# Reading an antibody interface on TerB

An arginine on a short loop between helices marks this site on TerB, a tellurite resistance protein from Rhodobacterales. Our binder was an antibody Fv, numbered sequentially along each chain. No experiment lies behind these structures or outcomes; all were computed.

The target: MPFILALLGIIVTAYFWANRARNAGNVARDIVDMAGDVRLAARRFGFTRKANVHPVESIEDPDIAAASLAHAFVALDEMPSKDQQQIMLIQLRSVLRVDQETAQELLVLGTWLVNECGGPMPAITRIAKKLYRLQGASALEPVTEILTGIKKAEGEAMSQRQEEALSEIRTILRVR

The starting design: VH: EVQLVESGGGLVQPGGSLRLSCAASGFTFDFFIMSWVRQAPGKGLEWVSVIYSTGITYYADSVKGRFTISRHNSKNTLYLQMNSLRAEDTAVYYCARLLYDDNVWGQGTTVTVSS VL: DIVMTQSPSFLSASVGDRVTITCRASQGSIRKLAWYQQKPGKAPKLLIYAASNLASGVPSRFSGSGSGTEFTLTISSLQPEDFATYYCQQQHSWSTITFGQGTKLEIK

Here is the predicted structure of the unmutated complex.
């Protein structure tokens, strides 16, 4: 499908950016796996990119929006470590009530969507607004559970950027 | 291993109160959403309440205002305070960790509400 | 709220029979549907999640299908240990879940 091919092109671009931060030993395999994983995740969730709109506007499943916010929140200071990815998966399974494979695919798609927003902070604002349109203020408490649960599981305090992001999410998802 | 053990059930008159407890072991209790599910004699399963690790709660309409779910994370214990009990609250009450692909249930504790 | 209605409420069948149980939602597209088996005096056991995925340790004679508002559980060749009560369960939003009323499967 044309949208899947567009997603693949975007993933290849993101791969080049990430690869400059890593050793070259797994470059070809990582590119193929990431591109394939995003394509499969998009198909699994029925994610079809609408023509002439930002990819975030094509989100129709709130699980995608929530997983994208979790990734953006953790990535505010640096790329998520494997330990942070596992903690995110636990929170997604618990709060969204999805299985392990679904949580993994949500994060794959969420990582791509965050990159489409130009980074974690622009993603927080744009995706929280989309989530409000999908689910309204009822999304606030589950999203708060995911984000604060990640920091509780890590045993670390939120960074200043993470505190600001949580405050922004609360403002966007709040009923007023 | 992973275990949930309910206690506190018993016989109570209509209008009375009971507090159920659920002791959790074998997993990091703090990280998980916990639920109560009940089953009246000869009837089906009815979800009762859920509590998030942060303390946020939701209730089925049938118990809202009368039941209070709570947790004590450092004691690995889930609670259900049941007030203003009615005959229709008679059931086996299960403590549960309901992940979509992996569920853990307690053995249940019986609450009987009758005159 | 969404009501989940199972059909039939009772089913009598023999070992070796093929059995189909249907679950219908009152509205909406069900995102997260599961099937449970419960034997007398025991807690429920997860059989199927995501409408069609077998839970760990569940025999392949169990299968699930469906989407939207209608879902089925099929037992392809009934075994003696399959006589139990079966429930469908769905989750709408992230905060609440709903069970069907149950289908009791008895030996003929």
């Amino acid at each position: 499908m044309p949208f899947i091919l567009a997603l693949l092109g975007i993933i290849v671009t993101a791969y080049f950016w990430a690869n400059r931060a890593r050793n070259a030993g797994n470059v070809a395999r990582d590119i193929v796996d990431m591109a394939g994983d995003v394509r499969l995740a998009a198909r699994r969730f029925g994610f079809t990119r609408k023509a002439n709109v930002h990819p975030v506007e094509s989100i129709e499943d709130p699980d995608i929006a929530a997983a994208s916010l979790a990734h953006a929140f953790v990535a505010l200071d640096e790329m998520p470590s494997k330990d942070q990815q596992q903690i995110m998966l636990i929170q997604l399974r618990s709060v969204l009530r999805v299985d392990q494979e679904t949580a993994q695919e949500l994060l794959v798609l969420g990582t791509w969507l965050v990159n489409e927003c130009g980074g974690p902070m622009p993603a927080i604002t744009r995706i929280a607004k989309k989530l409000y349109r999908l689910q309204g203020a009822s999304a606030l408490e589950p999203v708060t559970e995911i984000l604060t649960g990640i920091k509780k599981a890590e045993g670390e305090a939120m960074s200043q950027r993470q505190e600001e992001a949580l405050s922004e999410i609360r403002t966007i998802l709040r009923v007023r | 291993e992973v275990q949930l053990v309910e206690s506190g059930g018993g016989l109570v008159q209509p209008g009375g109160s009971l507090r159920l407890s659920c002791a959790a072991s074998g997993f990091t209790f703090d990280f998980f959403i916990m639920s109560w599910v009940r089953q009246a004699p000869g009837k089906g399963l009815e979800w009762v309440s859920v509590i998030y690790s942060t303390g946020i709660t939701y209730y089925a309409d049938s118990v809202k205002g009368r039941f209070t779910i709570s947790r004590h994370n450092s004691k690995n214990t889930l609670y259900l305070q049941m007030n203003s009990l009615r005959a229709e609250d008679t059931a086996v009450y299960y403590c549960a960790r309901l992940l979509y692909d992996d569920n853990v249930w307690g053995q249940g504790t019986t609450v009987t509400v009758s005159s | 709220d969404i009501v989940m209605t199972q059909s039939p409420s009772f089913l009598s069948a023999s070992v070796g029979d093929r059995v189909t149980i249907t679950c219908r939602a009152s509205q909406g597209s069900i995102r997260k549907l599961a099937w449970y088996q419960q034997k007398p005096g025991k807690a429920p056991k997860l059989l199927i999640y995501a409408a069609s995925n077998l839970a760990s340790g569940v025999p392949s004679r169990f299968s699930g299908s469906g989407s939207g508002t209608e879902f089925t559980l099929t037992i392809s060749s009934l075994q003696p240990e399959d006589f139990a009560t079966y429930y469908c369960q769905q989750q709408h939003s992230w905060s609440t879940i709903t069970f069907g009323q149950g289908t009791k499967l008895e030996i003929k």

## Both ends of the site

Trial 1 combined heavy-chain F31->Y, S53->A and T54->S with light-chain I97->Y. F31 had rested on target A153, S53 and T54 had hydrogen-bonded target E145, and I97 had grazed that arginine, target R97. Relative to the start, the set was predicted to be highly beneficial for binding, and it became the running best. The pose shifted, and Y31 spread across target I87, I90 and A153, its backbone bonding target Q91. A53 gave up its hydrogen bonds, S54 kept one, and Y97 bonded R97. The tyrosines plausibly helped, though neither was tested alone.

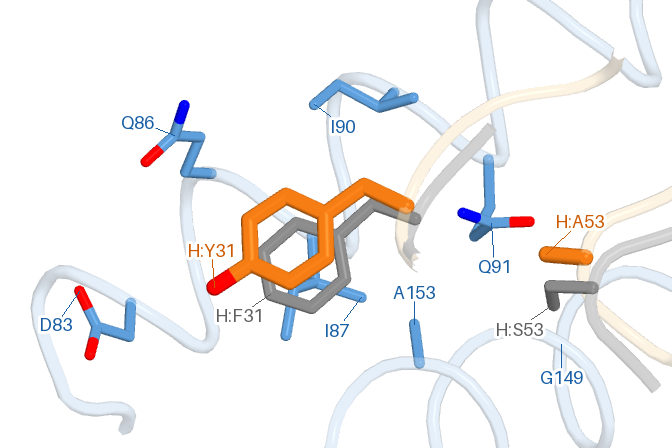
Heavy-chain F31->Y and S53->A near target I87, I90, Q91 and A153, with old side chains gray (laid onto the new pose), new ones orange and target residues blue. Dashes in these pictures mark polar contacts in a single prediction; the text counts only contacts that most of the models share.

## Around the arginine loop

Trial 2 made heavy-chain Y52->H and light-chain Q91->L. Y52 had touched target V95 and E145, and both residues had hydrogen-bonded target R97. The way I read the prediction, this was a non-event for binding, and the running best stood. H52 only skimmed the target, while L91 lay against R97, perhaps offsetting the lost bonds.

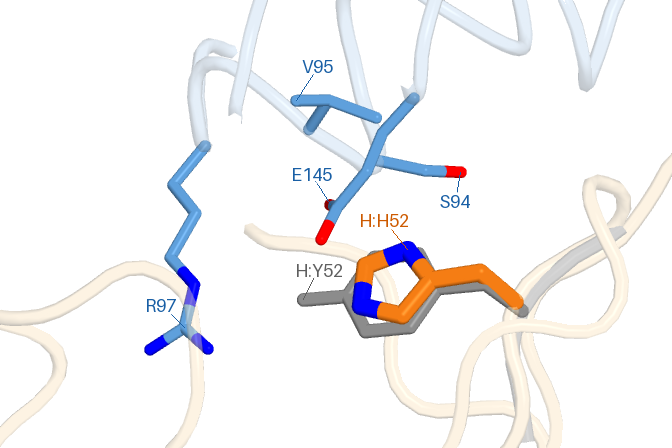
Heavy-chain Y52->H beside target V95, R97 and E145.

Trial 3 tried heavy-chain Y31->H, I33->V and Y52->N with light-chain Y49->W. These residues had met, respectively, the target's I87/I90 patch, S94, V95 and its surroundings, and D99. Together the substitutions greatly weakened predicted binding and were dropped. The pose moved, H31 retained only I90, V33 and N52 hardly reached the target, and W49 met target R44 instead. Shrinking three side chains at once probably cost too much packing.

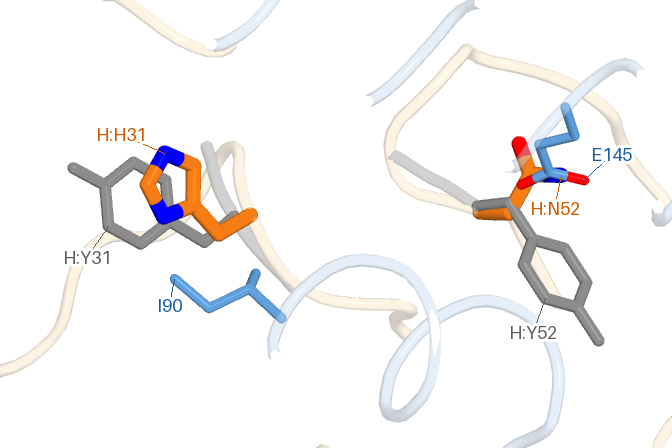
Heavy-chain Y31->H and Y52->N near target I90 and E145, with the old binder laid onto the new pose.

Trial 4 paired heavy-chain S54->K with light-chain Q91->R, S93->D and W94->I. S54 had bonded target E145, all three light-chain residues had made backbone hydrogen bonds with target R97, and W94 had covered target E141, P142 and E145. The modeling suggested much looser binding than the running best, which stayed. No reliable pose emerged, so blaming the lost tryptophan, or a positive charge near R97, remains guesswork.

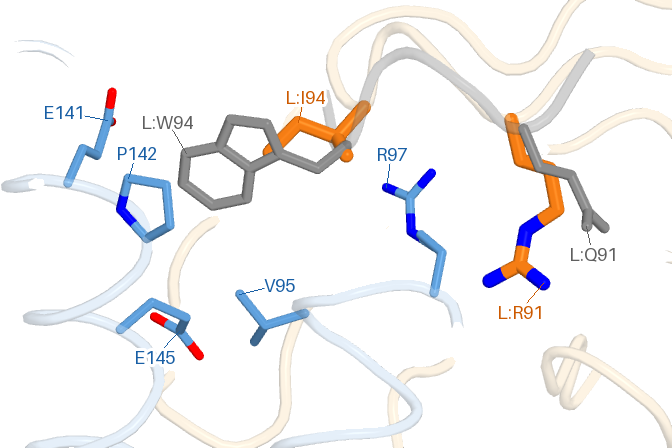
Light-chain W94->I and Q91->R, laid onto the earlier pose, near target R97, E141, P142 and E145.

Trial 5 made heavy-chain Y100->L and light-chain S29->I. Y100 had lain along target R97, V98 and D99; S29 had no lasting contact. By prediction, the pair was likely neutral for binding, and it was not kept. L100 still covered V98 and D99, and I29 stayed clear of the target, suggesting that position 100 did not need a ring.

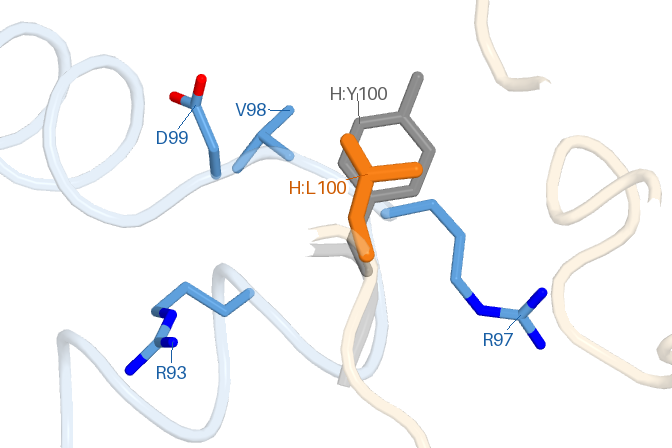
Heavy-chain Y100->L beside target R97, V98 and D99.

## The helix carrying E145

Trial 6 introduced heavy-chain S54->Y and I56->Y. S54 had bonded target E145 and touched T148, while I56 had brushed E145. As I saw the model, this was a loss for binding, and we kept the running best. Y54 reached target G149 and K152, and Y56 reached E141 and T144, but heavy-chain Y31 lost target I87 and Q91. The added bulk may have disturbed the fit nearby.

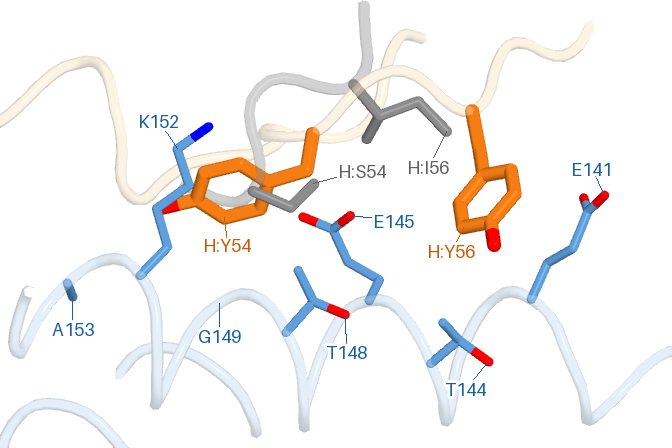
Heavy-chain S54->Y and I56->Y along target E141, T144, E145, G149 and K152.

Trial 7 made heavy-chain F32->Y and I56->L, where F32 had touched target I90 and I56 had just reached target E145. The pair strengthened predicted binding and became the running best. Y32 stayed on I90, and L56 settled against E145 as heavy-chain Y52 left it. Such small contact changes hardly explain the gain.

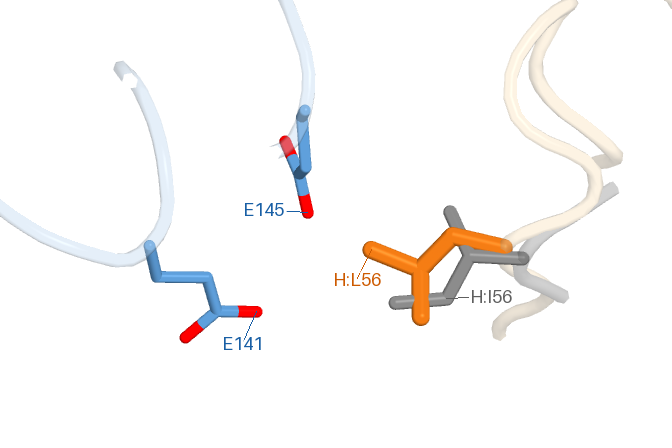
Heavy-chain I56->L beside target E141 and E145.

Trial 8 combined heavy-chain A53->H with light-chain Y97->F. A53 had skimmed target Q91, G149 and K152; Y97 had bonded and lain against target R97. The modeled complex suggested looser binding than the running best, so both were discarded. H53 filled its space and bonded target Q91, but heavy-chain Y31 lost its own bond there. F97, lacking the hydroxyl, scarcely met R97. Either crowding or that lost contact could account for the result.

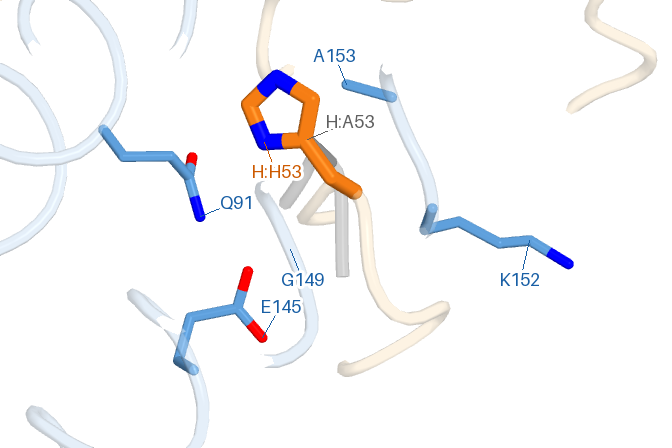
Heavy-chain A53->H among target Q91, G149, K152 and A153.

## The helix carrying R93

Trial 9 tried heavy-chain L99->N and light-chain H92->D. L99 had pressed on target S94, and H92 had grazed target R97. The pair was computed to be strongly detrimental to binding and was set aside. N99 only brushed target R93 and S94, and D92 found no steady partner. Replacing a snug hydrophobic side chain with an amide was a plausible cause.

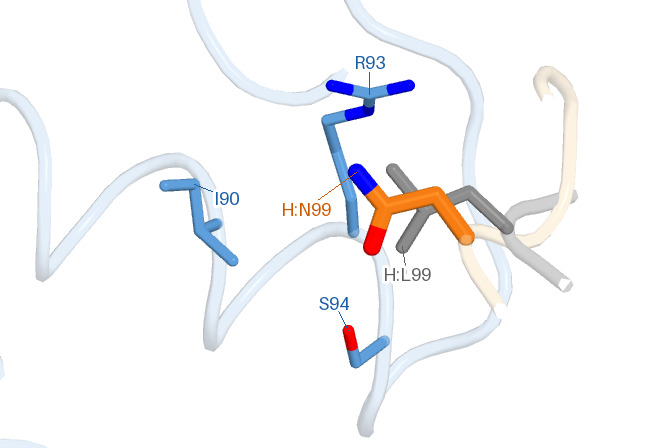
Heavy-chain L99->N near target I90, R93 and S94.

Trial 10 made heavy-chain I33->E and D101->F. I33 had sat on target S94, while D101 had formed a salt bridge with target R93, touched D99 and bonded the backbone of Q100. To my eye, the prediction showed a large loss for binding, and the running best held. Without a trustworthy pose, I can only suspect the removed salt bridge or a charge forced into a packed position.

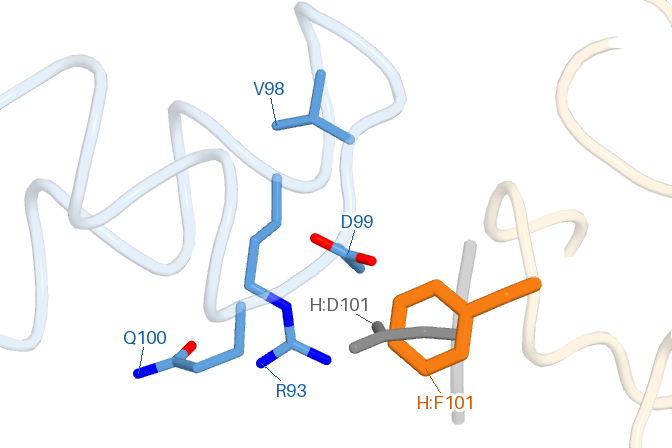
Heavy-chain D101->F with target R93, D99 and Q100.

Trial 11 paired heavy-chain D101->T with light-chain N53->S. D101 had held those same partners, and N53 had only skimmed target D99. The substitutions sharply weakened predicted binding and were not retained. T101 barely reached D99, and S53 lost touch. Heavy-chain D102 took over the bridge to target R93, apparently without compensating. Since N53 had touched so little, losing the aspartate was the likelier cause.

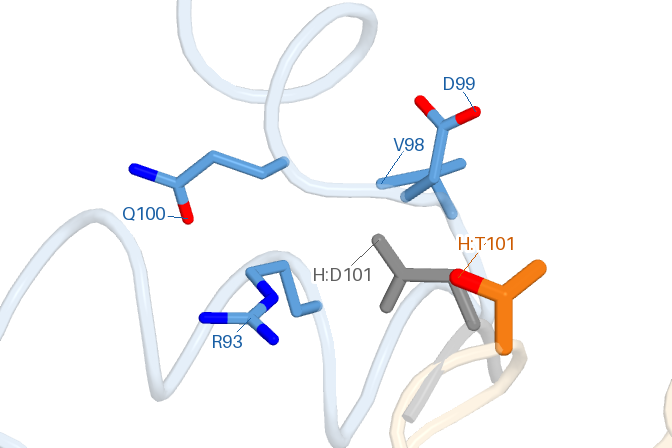
Heavy-chain D101->T with target R93, D99 and Q100.

Trial 12 made heavy-chain Y31->W and D102->G. Y31 had covered target Q86, I87, I90 and A153, while D102 had grazed target R93. The model suggested looser binding than the running best, which remained. W31 kept the patch except Q86, G102 made no steady contact, and light-chain K32 and Q91 lost bonds to target R97. The bigger ring or a more flexible loop may have been responsible.

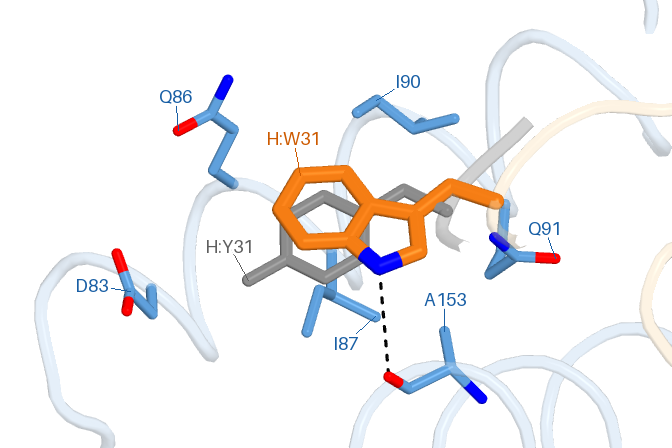
Heavy-chain Y31->W against target Q86, I87, I90 and A153.

## The glutamates and their neighbors

Trial 13 combined heavy-chain L56->D with light-chain S95->K. L56 had rested on target E145, and S95 had brushed target R97. The pair was predicted to benefit binding and became the running best. K95 formed a salt bridge with target E141, while D56 sat close to the like-charged E145. The bridge is the more natural explanation, although the two were not separated.

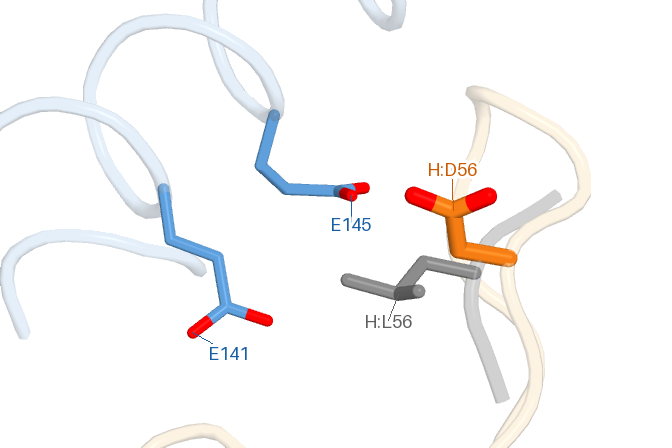
Heavy-chain L56->D beside target E141 and E145.

Trial 14 made heavy-chain Y31->D and light-chain K95->H. Y31 had spanned the target's I87/I90 patch, and K95 had paired with target E141. As I read the computation, this was a large loss for binding, and neither was kept. D31 retained only I90 and the backbone bond to target Q91, and H95 had no steady contact. Losing aromatic cover and a salt bridge together probably explained it.

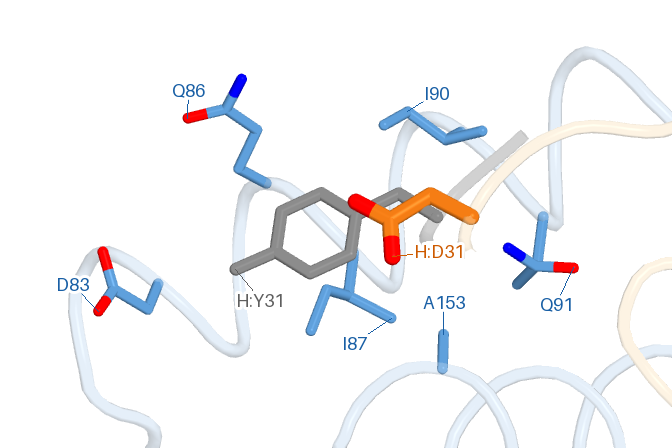
Heavy-chain Y31->D near target I87, I90, Q91 and A153.

Trial 15 tried light-chain Q91->D and Y97->Q, both at residues that had hydrogen-bonded target R97. The pair left predicted binding essentially unchanged, so the running best stood. D91 formed a salt bridge with R97 while Q97 nearly let go, perhaps an even trade.

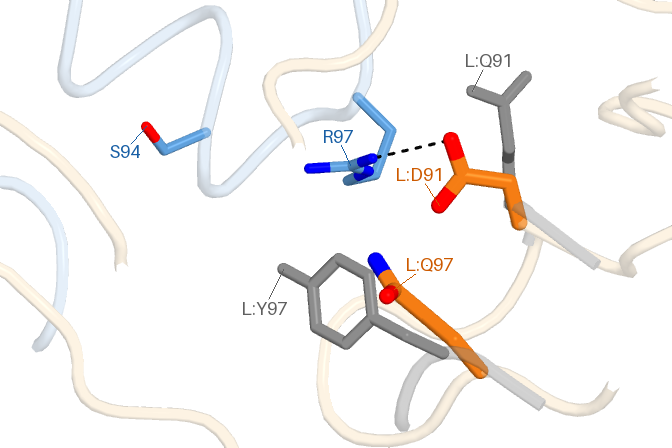
Light-chain Y97->Q and Q91->D near target S94 and R97.

## The whole interface

The best design came from trial 13, with a confidently modeled interface and far better predicted binding than the start. It carried heavy-chain Y31, Y32, A53, S54 and D56, and light-chain K95 and Y97.

Its sequence: VH: EVQLVESGGGLVQPGGSLRLSCAASGFTFDYYIMSWVRQAPGKGLEWVSVIYASGDTYYADSVKGRFTISRHNSKNTLYLQMNSLRAEDTAVYYCARLLYDDNVWGQGTTVTVSS VL: DIVMTQSPSFLSASVGDRVTITCRASQGSIRKLAWYQQKPGKAPKLLIYAASNLASGVPSRFSGSGSGTEFTLTISSLQPEDFATYYCQQQHSWKTYTFGQGTKLEIK

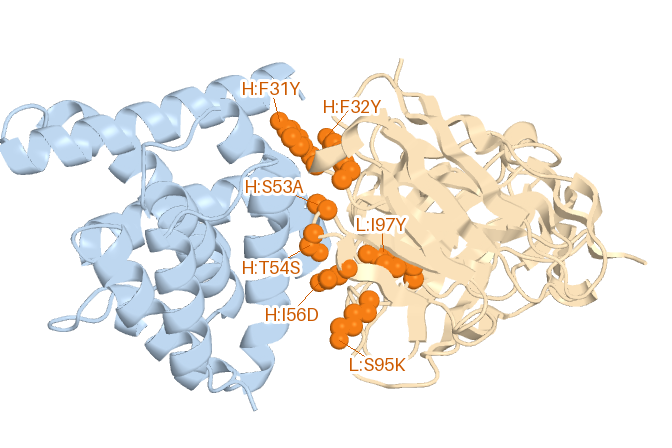
The final complex, with the target pale blue, the binder pale orange and side chains that differ from the start as orange spheres.

Every trial bundled substitutions, so single-position preferences remain inferences. The predictions favored heavy-chain tyrosine 31 over the target's I87/I90/A153 patch, hydrophobic heavy-chain I33 and L99 against target S94, and small residues at heavy-chain 53 and 54 beside the E145 helix. They favored complementary charges, with heavy-chain D101 facing target R93 and light-chain K95 facing target E141. Around target R97, they favored keeping light-chain W94 and supplying a polar partner, either tyrosine at light-chain 97 or aspartate at light-chain 91.

Heavy-chain 52 tolerated histidine, and heavy-chain 100 tolerated leucine. The models argued against removing the aspartate at heavy-chain 101, replacing the hydrophobic contacts with polar side chains, or adding bulk at heavy-chain 53 and 54, even when that created new contacts.